The target was a bacterial DUF86 domain-containing protein.

Target sequence: MSSKDQLVLKKIQQHIESILRYCQGVRNFQQFQSDSMLVEATVFNLMQIGELAKVSLSDEAKAQLTAIPWPQLYGMRNRIVHGYAGVNMNIVWDTIQMDLPKLLEELQSIQSEN

Starting antibody Fv, with heavy (HC) and light (LC) chains each numbered sequentially: VH: EVQLVESGGGLVQPGGSLRLSCAASEFTFSSSAMSWVRQAPGKGLEWVSVITARGIINYADSVKGRFTISRDNSKNTLYLQMNSLRAEDTGVYYCARTSFRSFDYWGQGTLVTVSS VL: DIQMTQSPSSLSASVGDRVTITCQASQDVYDFLNWYQQKPGKAPKLLIFDATSLQTGVPSRFSASGSGTDFTFTISSLQPEDIATYYCHQLSASGATFGQGTRLEIK

Here is the predicted structure of the unmutated complex.
Amino acid sequence: MSSKDQLVLKKIQQHIESILRYCQGVRNFQQFQSDSMLVEATVFNLMQIGELAKVSLSDEAKAQLTAIPWPQLYGMRNRIVHGYAGVNMNIVWDTIQMDLPKLLEELQSIQSEN
Amino acid sequence: EVQLVESGGGLVQPGGSLRLSCAASEFTFSSSAMSWVRQAPGKGLEWVSVITARGIINYADSVKGRFTISRDNSKNTLYLQMNSLRAEDTGVYYCARTSFRSFDYWGQGTLVTVSS
Amino acid sequence: DIQMTQSPSSLSASVGDRVTITCQASQDVYDFLNWYQQKPGKAPKLLIFDATSLQTGVPSRFSASGSGTDFTFTISSLQPEDIATYYCHQLSASGATFGQGTRLEIK
């Protein structure tokens, strides 16, 4: 795995950590969607994760890291960026609650093996 | 491999209470969202409740106010406290791990029977 | 509140037949649709996630397609061990919904 790929993975991890930090104390979807600054910051970080995963991370690195569901990450980015007139806030909220904690654990596991 | 083992099922009268446990091993329990799913005899699957890694909880309308999901990450254990039980709560209760929008591992279930 | 409707409710087929089961969601679930197999007396087993992706260890005779509200699950050549009930499913942080199930039997 190249040093560029390692930097990209670290950036993805940092975006996830930021989202989870911003959402500390957010207990439900209605609270989340009512905080426009939080929503905008979260959407920005999710779009960065998708872009890094699709464009910046090499196919070789993705092939080595089979525990990470790369197609699902790309799929999420596309729903956010495909010119939809609004962001589906339920998808964003579900990603935070259902996907990001496990994804963070997988990325941290890769770094501890180095 | 991921292991989920439910316990605490049994026979209880209507209006009674029961506490289910699910012991988890071979994965990082604290990072996973966990659900309870039930199946009445001869019927389909019905989701009951979820608790996410961050502690966000939701319930099916049919159990809201009567059931309480909780987790103890230090013991790798998921719980379901069931109060005010009704005959329609009878079924096999499965513990399931959430992985990215699916239930990728299931326990073998524990039977709850609510009858007079 | 998302309703998942499967068709058919049950079917009988011969070994080697192509089997098709459909699932319709009452609203757009994108590609967040899963398929489970439940053999008699056993817990459900994940076969397909994200509408089309095979879970590790699942035989290639199983496949699925669709997105949005209309989804299809296929067994290309039915085997005796495929006797089971099959469920479609969607999941979100607010809850999950299963189809009513399709019971598959061998003639």

All structures and effects described here came from computation, not from experiment.

## Variant 1

HC F100Y, LC D31V and LC F32V were introduced together. In CDR-H3, HC Phe100 lay against target Pro69, Asp99, Lys102 and Leu103. In CDR-L1, LC Asp31 formed a salt bridge with target Arg79, and LC Phe32 touched target Arg79 and Ile91.

The variant was predicted to bind much worse, so the starting design remained the reference. It could not be placed reliably on the target. Losing a charge pair and an aromatic ring beside Arg79 may have been responsible.

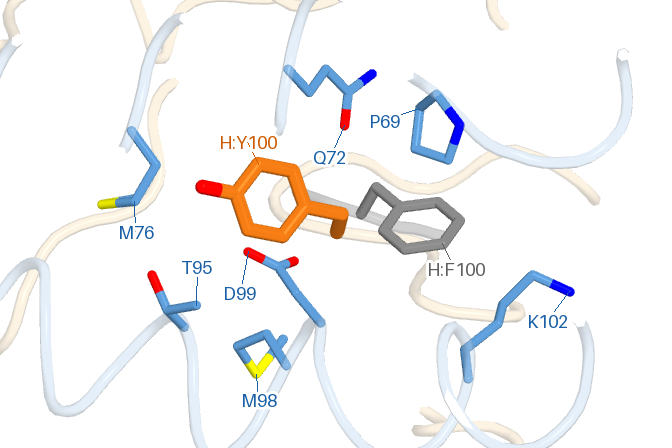
HC F100Y overlaid on the earlier pose near target Pro69, Asp99 and Lys102, with the old side chain gray, the new one orange and target residues blue. Throughout, dashed lines are the polar contacts of just the one model drawn; the text goes by what most predictions agree on, which may be fewer bonds.

## Variant 2

LC L91Y replaced a CDR-L3 leucine that touched target Met98. Predicted binding was worse. The tyrosine still reached Met98 and HC Arg101 gained a salt bridge to target Asp94, but LC Ala93 lost target Gln97 and Met98, and HC Ser31 lost target Glu105. The larger ring probably displaced its neighbors.

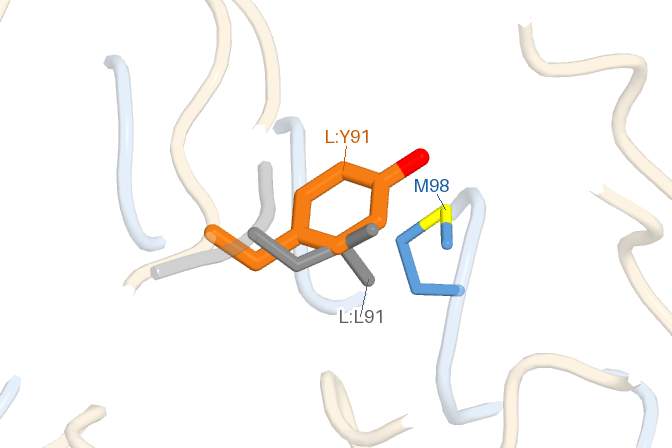
LC L91Y beside target Met98.

## Variant 3

LC D50H changed a CDR-L2 aspartate that hydrogen-bonded to target Gln72. This variant was predicted to bind better and became the reference. Histidine kept the hydrogen bond while resting against both Gln72 and target Pro69. Its ring apparently added contact surface without giving up the polar interaction.

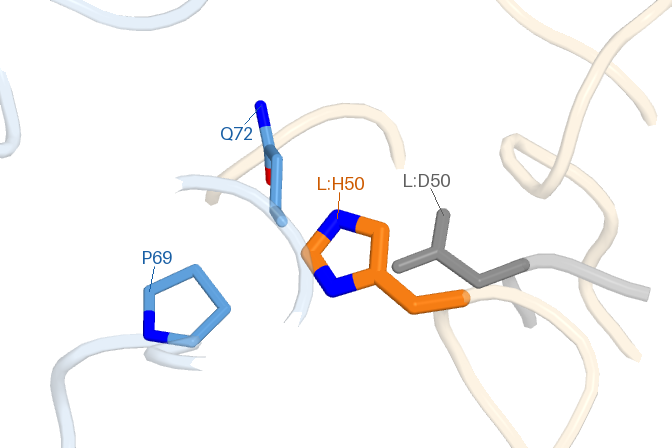
LC D50H with target Pro69 and Gln72.

## Variant 4

This variant combined HC G55R, HC I56M and LC Y30T. In CDR-H2, HC Gly55 grazed target Arg27, while HC Ile56 lay against target Arg27, Trp93 and Gln97. LC Tyr30 covered target Arg79 and Ile91 and hydrogen-bonded to target Asn88.

Binding was predicted to be much worse. The new arginine found no lasting partner, methionine lost Arg27, and threonine kept only a faint contact with Ile91. Both sites lost contacts, and either could explain the decline.

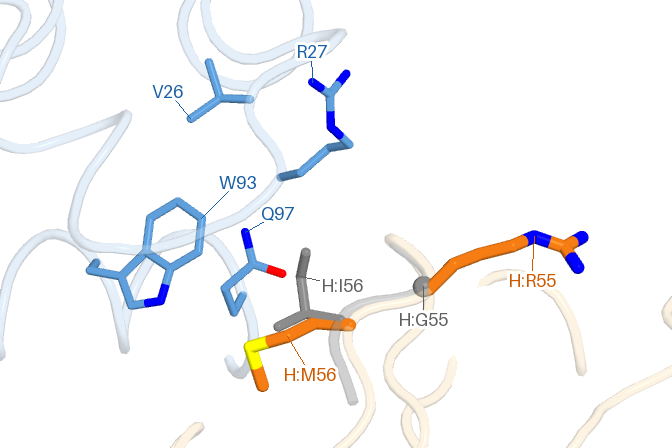
HC I56M and G55R near target Arg27, Trp93 and Gln97.

## Variant 5

Next came LC Y30D, F49I and H50R. LC Tyr30 contacted target Arg79, Asn88 and Ile91, the framework residue LC Phe49 brushed target Pro69, and LC His50 engaged Pro69 and target Gln72.

The combination was predicted to bind much worse. Aspartate scarcely reached Arg79, and isoleucine made no stable contact. Arginine touched Gln72 without the hydrogen bond and brought a positive charge close to Arg79. Repulsion and the loss of ring contacts probably both contributed.

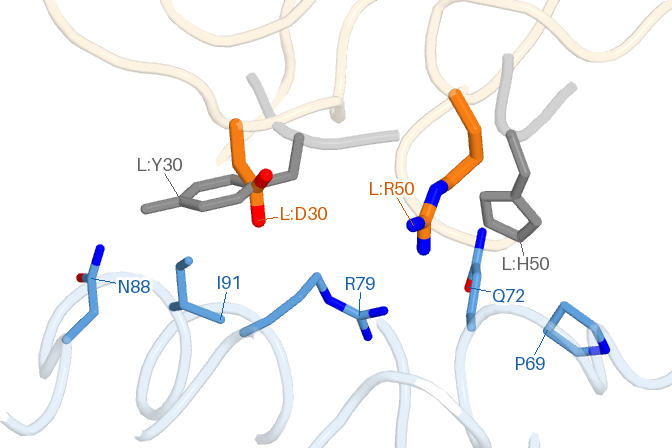
LC H50R and Y30D among target Pro69, Gln72, Arg79, Asn88 and Ile91.

## Variant 6

LC F49N replaced the framework phenylalanine at the edge of target Pro69. Predicted binding was essentially unchanged, and the reference stayed. Asparagine had no persistent target contact, suggesting that the ring's light touch had contributed little.

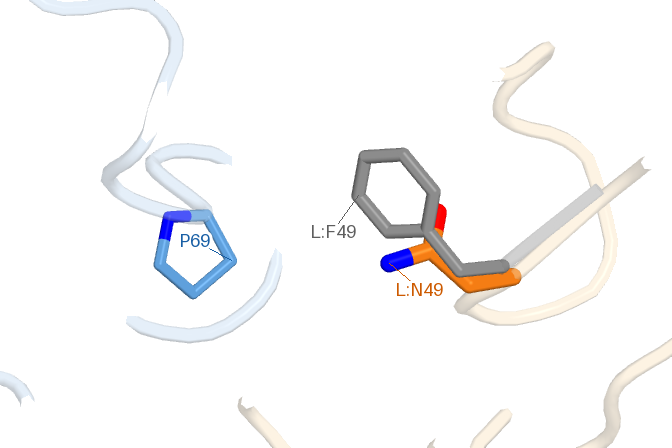
LC F49N near target Pro69.

## Variant 7

HC R54D was paired with HC T98V. HC Arg54 lay against target Leu20 and Pro101 and made backbone hydrogen bonds involving target Cys23 and Arg27. HC Thr98 touched target Met98.

The pair was predicted to bind about as well as the reference and was not kept. Valine maintained the Met98 contact, whereas aspartate only skimmed target Gln97. The contacts did not explain why losing the arginine's interactions cost so little.

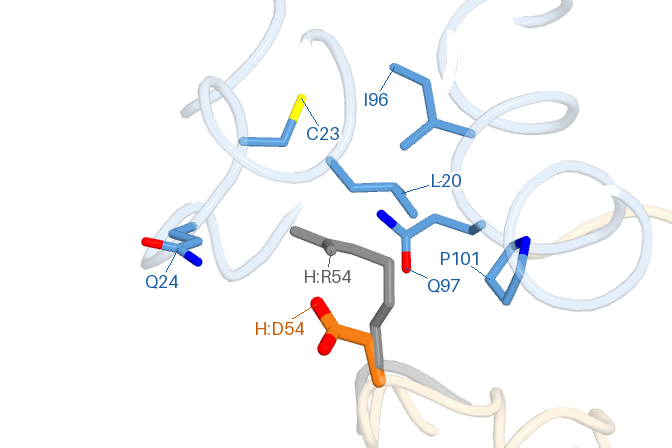
HC R54D near target Leu20, Cys23, Gln97 and Pro101.

## Variant 8

HC T98I exchanged the threonine beside target Met98 for a larger, nonpolar residue. It made no appreciable difference to predicted binding and was set aside. Isoleucine also touched Met98, so the threonine hydroxyl seemed dispensable.

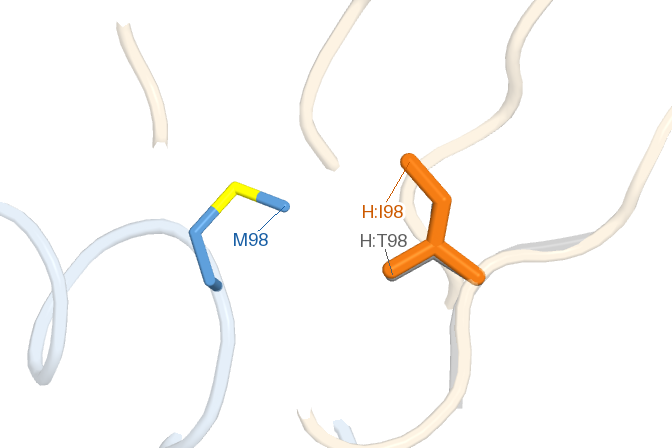
HC T98I beside target Met98.

## Variant 9

HC F100Y and LC F32Y each added a hydroxyl to a ring. HC Phe100 contacted target Pro69, Asp99, Lys102 and Leu103, while in this reference LC Phe32 touched target Gln72 and Arg79.

The pair was predicted to bind better and became the reference. Both rings kept their partners, and HC Tyr100 added hydrogen bonds to target Glu106 and the Leu103 backbone. HC Ser99 now touched Lys102, and LC Asp31 hydrogen-bonded to Gln72. The new bonds from HC Tyr100 offered a plausible explanation, although neither substitution was tested alone. Since F100Y also appeared in variant 1, the two valines became the likelier cause of that decline.

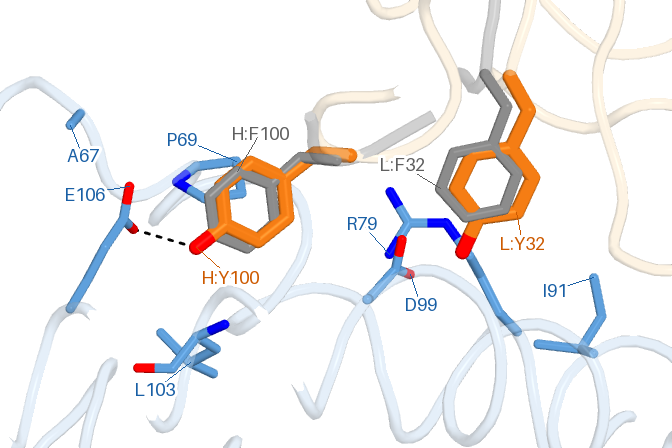
HC F100Y and LC F32Y with target Pro69, Arg79, Asp99, Leu103 and Glu106.

## Variant 10

HC T98V was combined with LC S92G. HC Thr98 touched target Met98, and LC Ser92 lay just within reach of target Asp94 and Met98. Predicted binding stayed about level, so neither was adopted. Valine and glycine reproduced the earlier contacts, suggesting that neither hydroxyl mattered much.

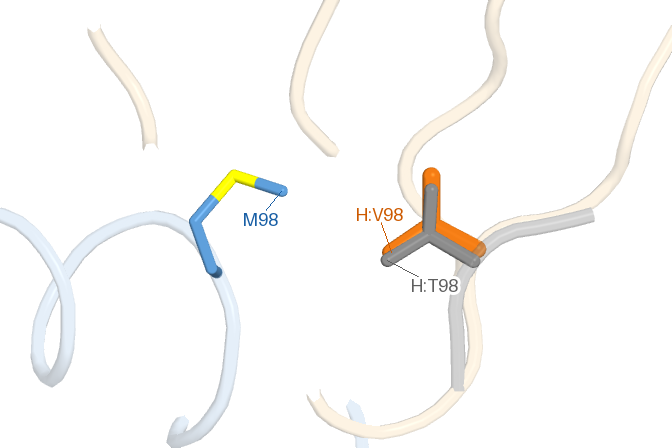
HC T98V beside target Met98.

## Variant 11

This variant carried HC S31D, HC Y100H and LC S92I. HC Ser31 touched target Glu105, HC Tyr100 spanned target Pro69, Asp99, Lys102, Leu103 and Glu106, and LC Ser92 grazed target Asp94 and Met98.

It was predicted to bind much worse. Histidine retained only Pro69, aspartate placed a negative charge beside Glu105, and isoleucine met target Ile91 instead of the serine's partners. The lost tyrosine interactions and the repulsion were both likely costs.

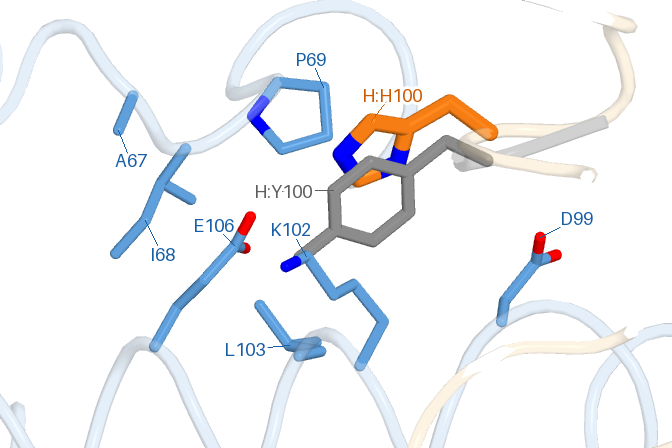
HC Y100H near target Pro69, Asp99, Lys102, Leu103 and Glu106.

## Variant 12

HC A33F and LC S92T enlarged two small residues. HC Ala33, in CDR-H1, touched target Met98, while LC Ser92 lightly contacted Met98 and target Asp94.

Much worse binding was predicted. Both replacements kept those contacts, but HC Arg54 lost its packing against target Leu20 and Pro101, and HC Ile56 lost target Gln97. A new backbone hydrogen bond from HC Gly55 to target Arg27 did not compensate. The bulky phenylalanine may have pushed CDR-H2 out of position.

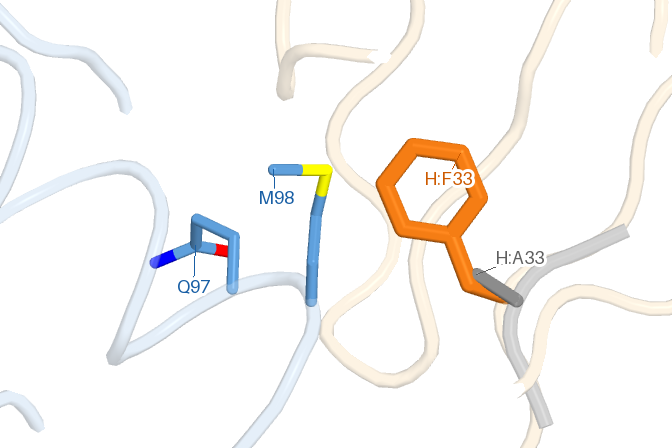
HC A33F with target Gln97 and Met98.

## Variant 13

HC R54L, HC S99D and LC Y32T were made together. HC Arg54 engaged target Leu20, Cys23 and Pro101, HC Ser99 touched target Lys102, and LC Tyr32 rested against target Gln72 and Arg79.

The result was predicted to bind much worse, and no dependable binding geometry emerged. Since variant 7 had tolerated losing HC Arg54, suspicion fell more on the other two substitutions. Variant 1 had also removed the ring at LC position 32.

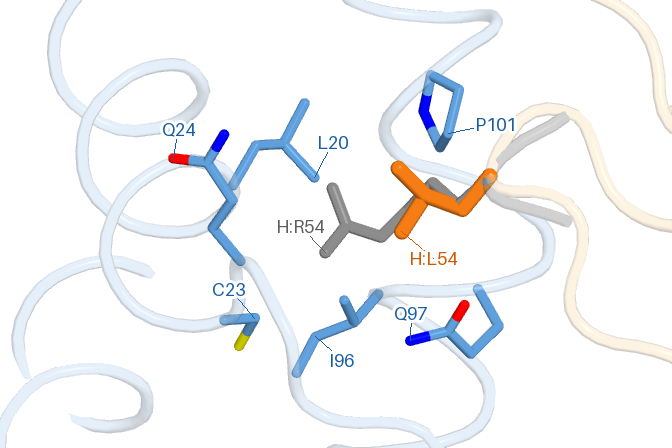
HC R54L overlaid on the earlier pose near target Leu20, Cys23 and Pro101.

## Variant 14

LC L91I changed the branching of the leucine against target Met98. Predicted binding hardly moved, and the reference was retained. Isoleucine kept the contact, as might be expected from its matching size and nonpolar character.

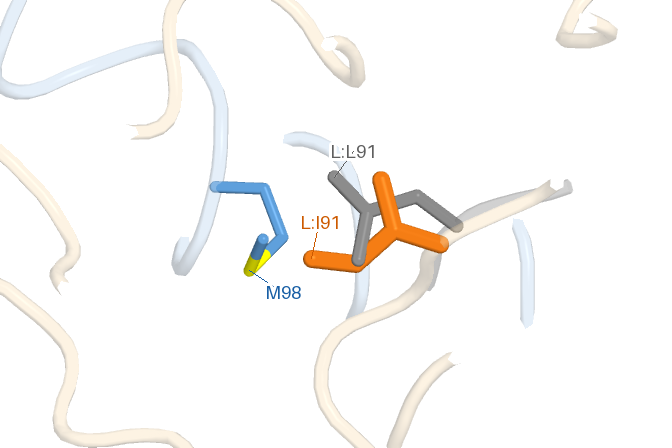
LC L91I beside target Met98.

## Variant 15

HC T98V, LC L91I and LC S92G were brought together. HC Thr98 and LC Leu91 both touched target Met98, and LC Ser92 grazed Met98 and target Asp94.

This combination was predicted to bind better and became the reference, although its parts had been neutral in variants 10 and 14. The contact partners were unchanged and did not explain the gain. Small adjustments may have added up to a closer nonpolar fit around Met98.

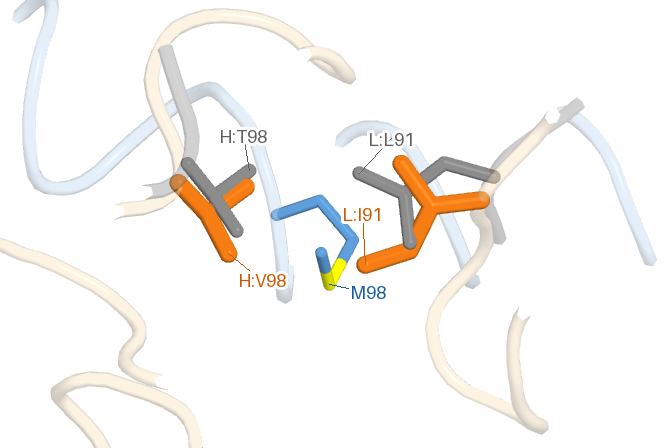
HC T98V and LC L91I around target Met98.

## Variant 16

HC S99G and Y100K were joined by LC G92L. HC Ser99 touched target Lys102, HC Tyr100 held its ring contacts and its hydrogen bonds to target Leu103 and Glu106, and LC Gly92 lay near target Asp94 and Met98.

Predicted binding was much worse. Neither new HC residue held a lasting contact, and leucine only brushed target Ile91 and Asp94. The antibody shifted, separating HC Val98 from Met98 and LC Tyr30 from target Arg79. Removing the tyrosine probably cost an anchor, though the other substitutions may have contributed.

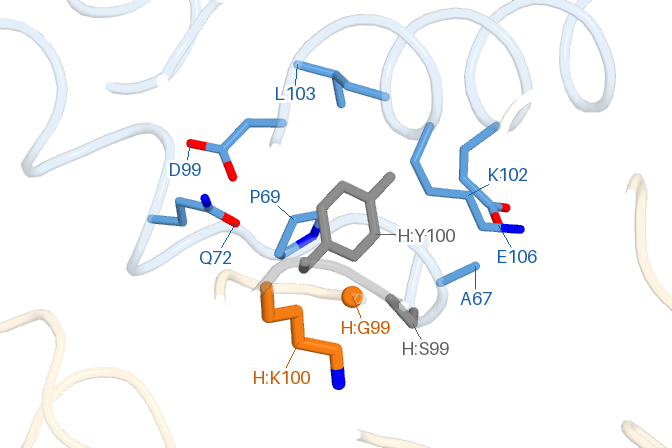
HC Y100K and S99G near target Pro69, Asp99, Lys102, Leu103 and Glu106.

## What the predictions favored

The best design was variant 15, carrying HC T98V and F100Y with LC F32Y, D50H, L91I and S92G. It was predicted to bind much better than the starting antibody, with a confidently modelled interface.

Final sequence: VH: EVQLVESGGGLVQPGGSLRLSCAASEFTFSSSAMSWVRQAPGKGLEWVSVITARGIINYADSVKGRFTISRDNSKNTLYLQMNSLRAEDTGVYYCARVSYRSFDYWGQGTLVTVSS VL: DIQMTQSPSSLSASVGDRVTITCQASQDVYDYLNWYQQKPGKAPKLLIFHATSLQTGVPSRFSASGSGTDFTFTISSLQPEDIATYYCHQIGASGATFGQGTRLEIK

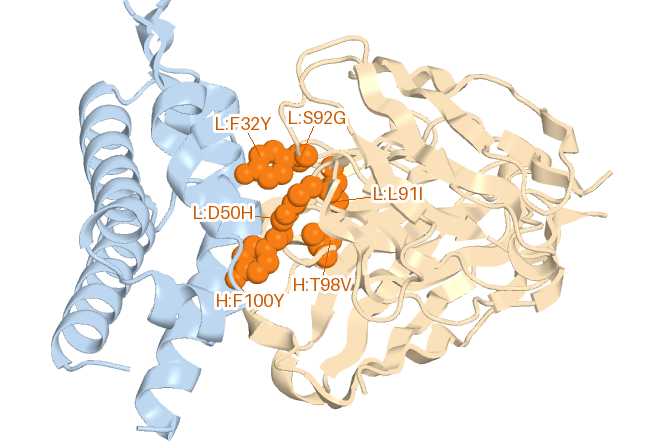
The final complex, with the target pale blue, the antibody pale orange and the substituted side chains as orange spheres.

The predictions favored compact, nonpolar residues around target Met98: HC Ala33, HC Val98 and LC Ile91, with glycine at neighboring LC position 92. At HC position 100 they favored tyrosine, whose ring could lie among target Pro69, Asp99, Lys102 and Leu103 while its hydroxyl reached Glu106.

The surface around target Gln72 and Arg79 suited rings with polar groups, namely LC Tyr30, Tyr32 and His50, alongside the negative charge of LC Asp31. The salt bridge from HC Arg101 to target Asp99 and the contacts of HC Ile56 with target Arg27, Trp93 and Gln97 also persisted. LC position 49 and HC position 54 appeared more tolerant.

The changes to avoid, mostly inferred from combined substitutions, were bulky rings beside target Met98, positive charge near target Arg79, negative charge near target Glu105, and loss of the tyrosines at LC positions 30 and 32 or HC position 100.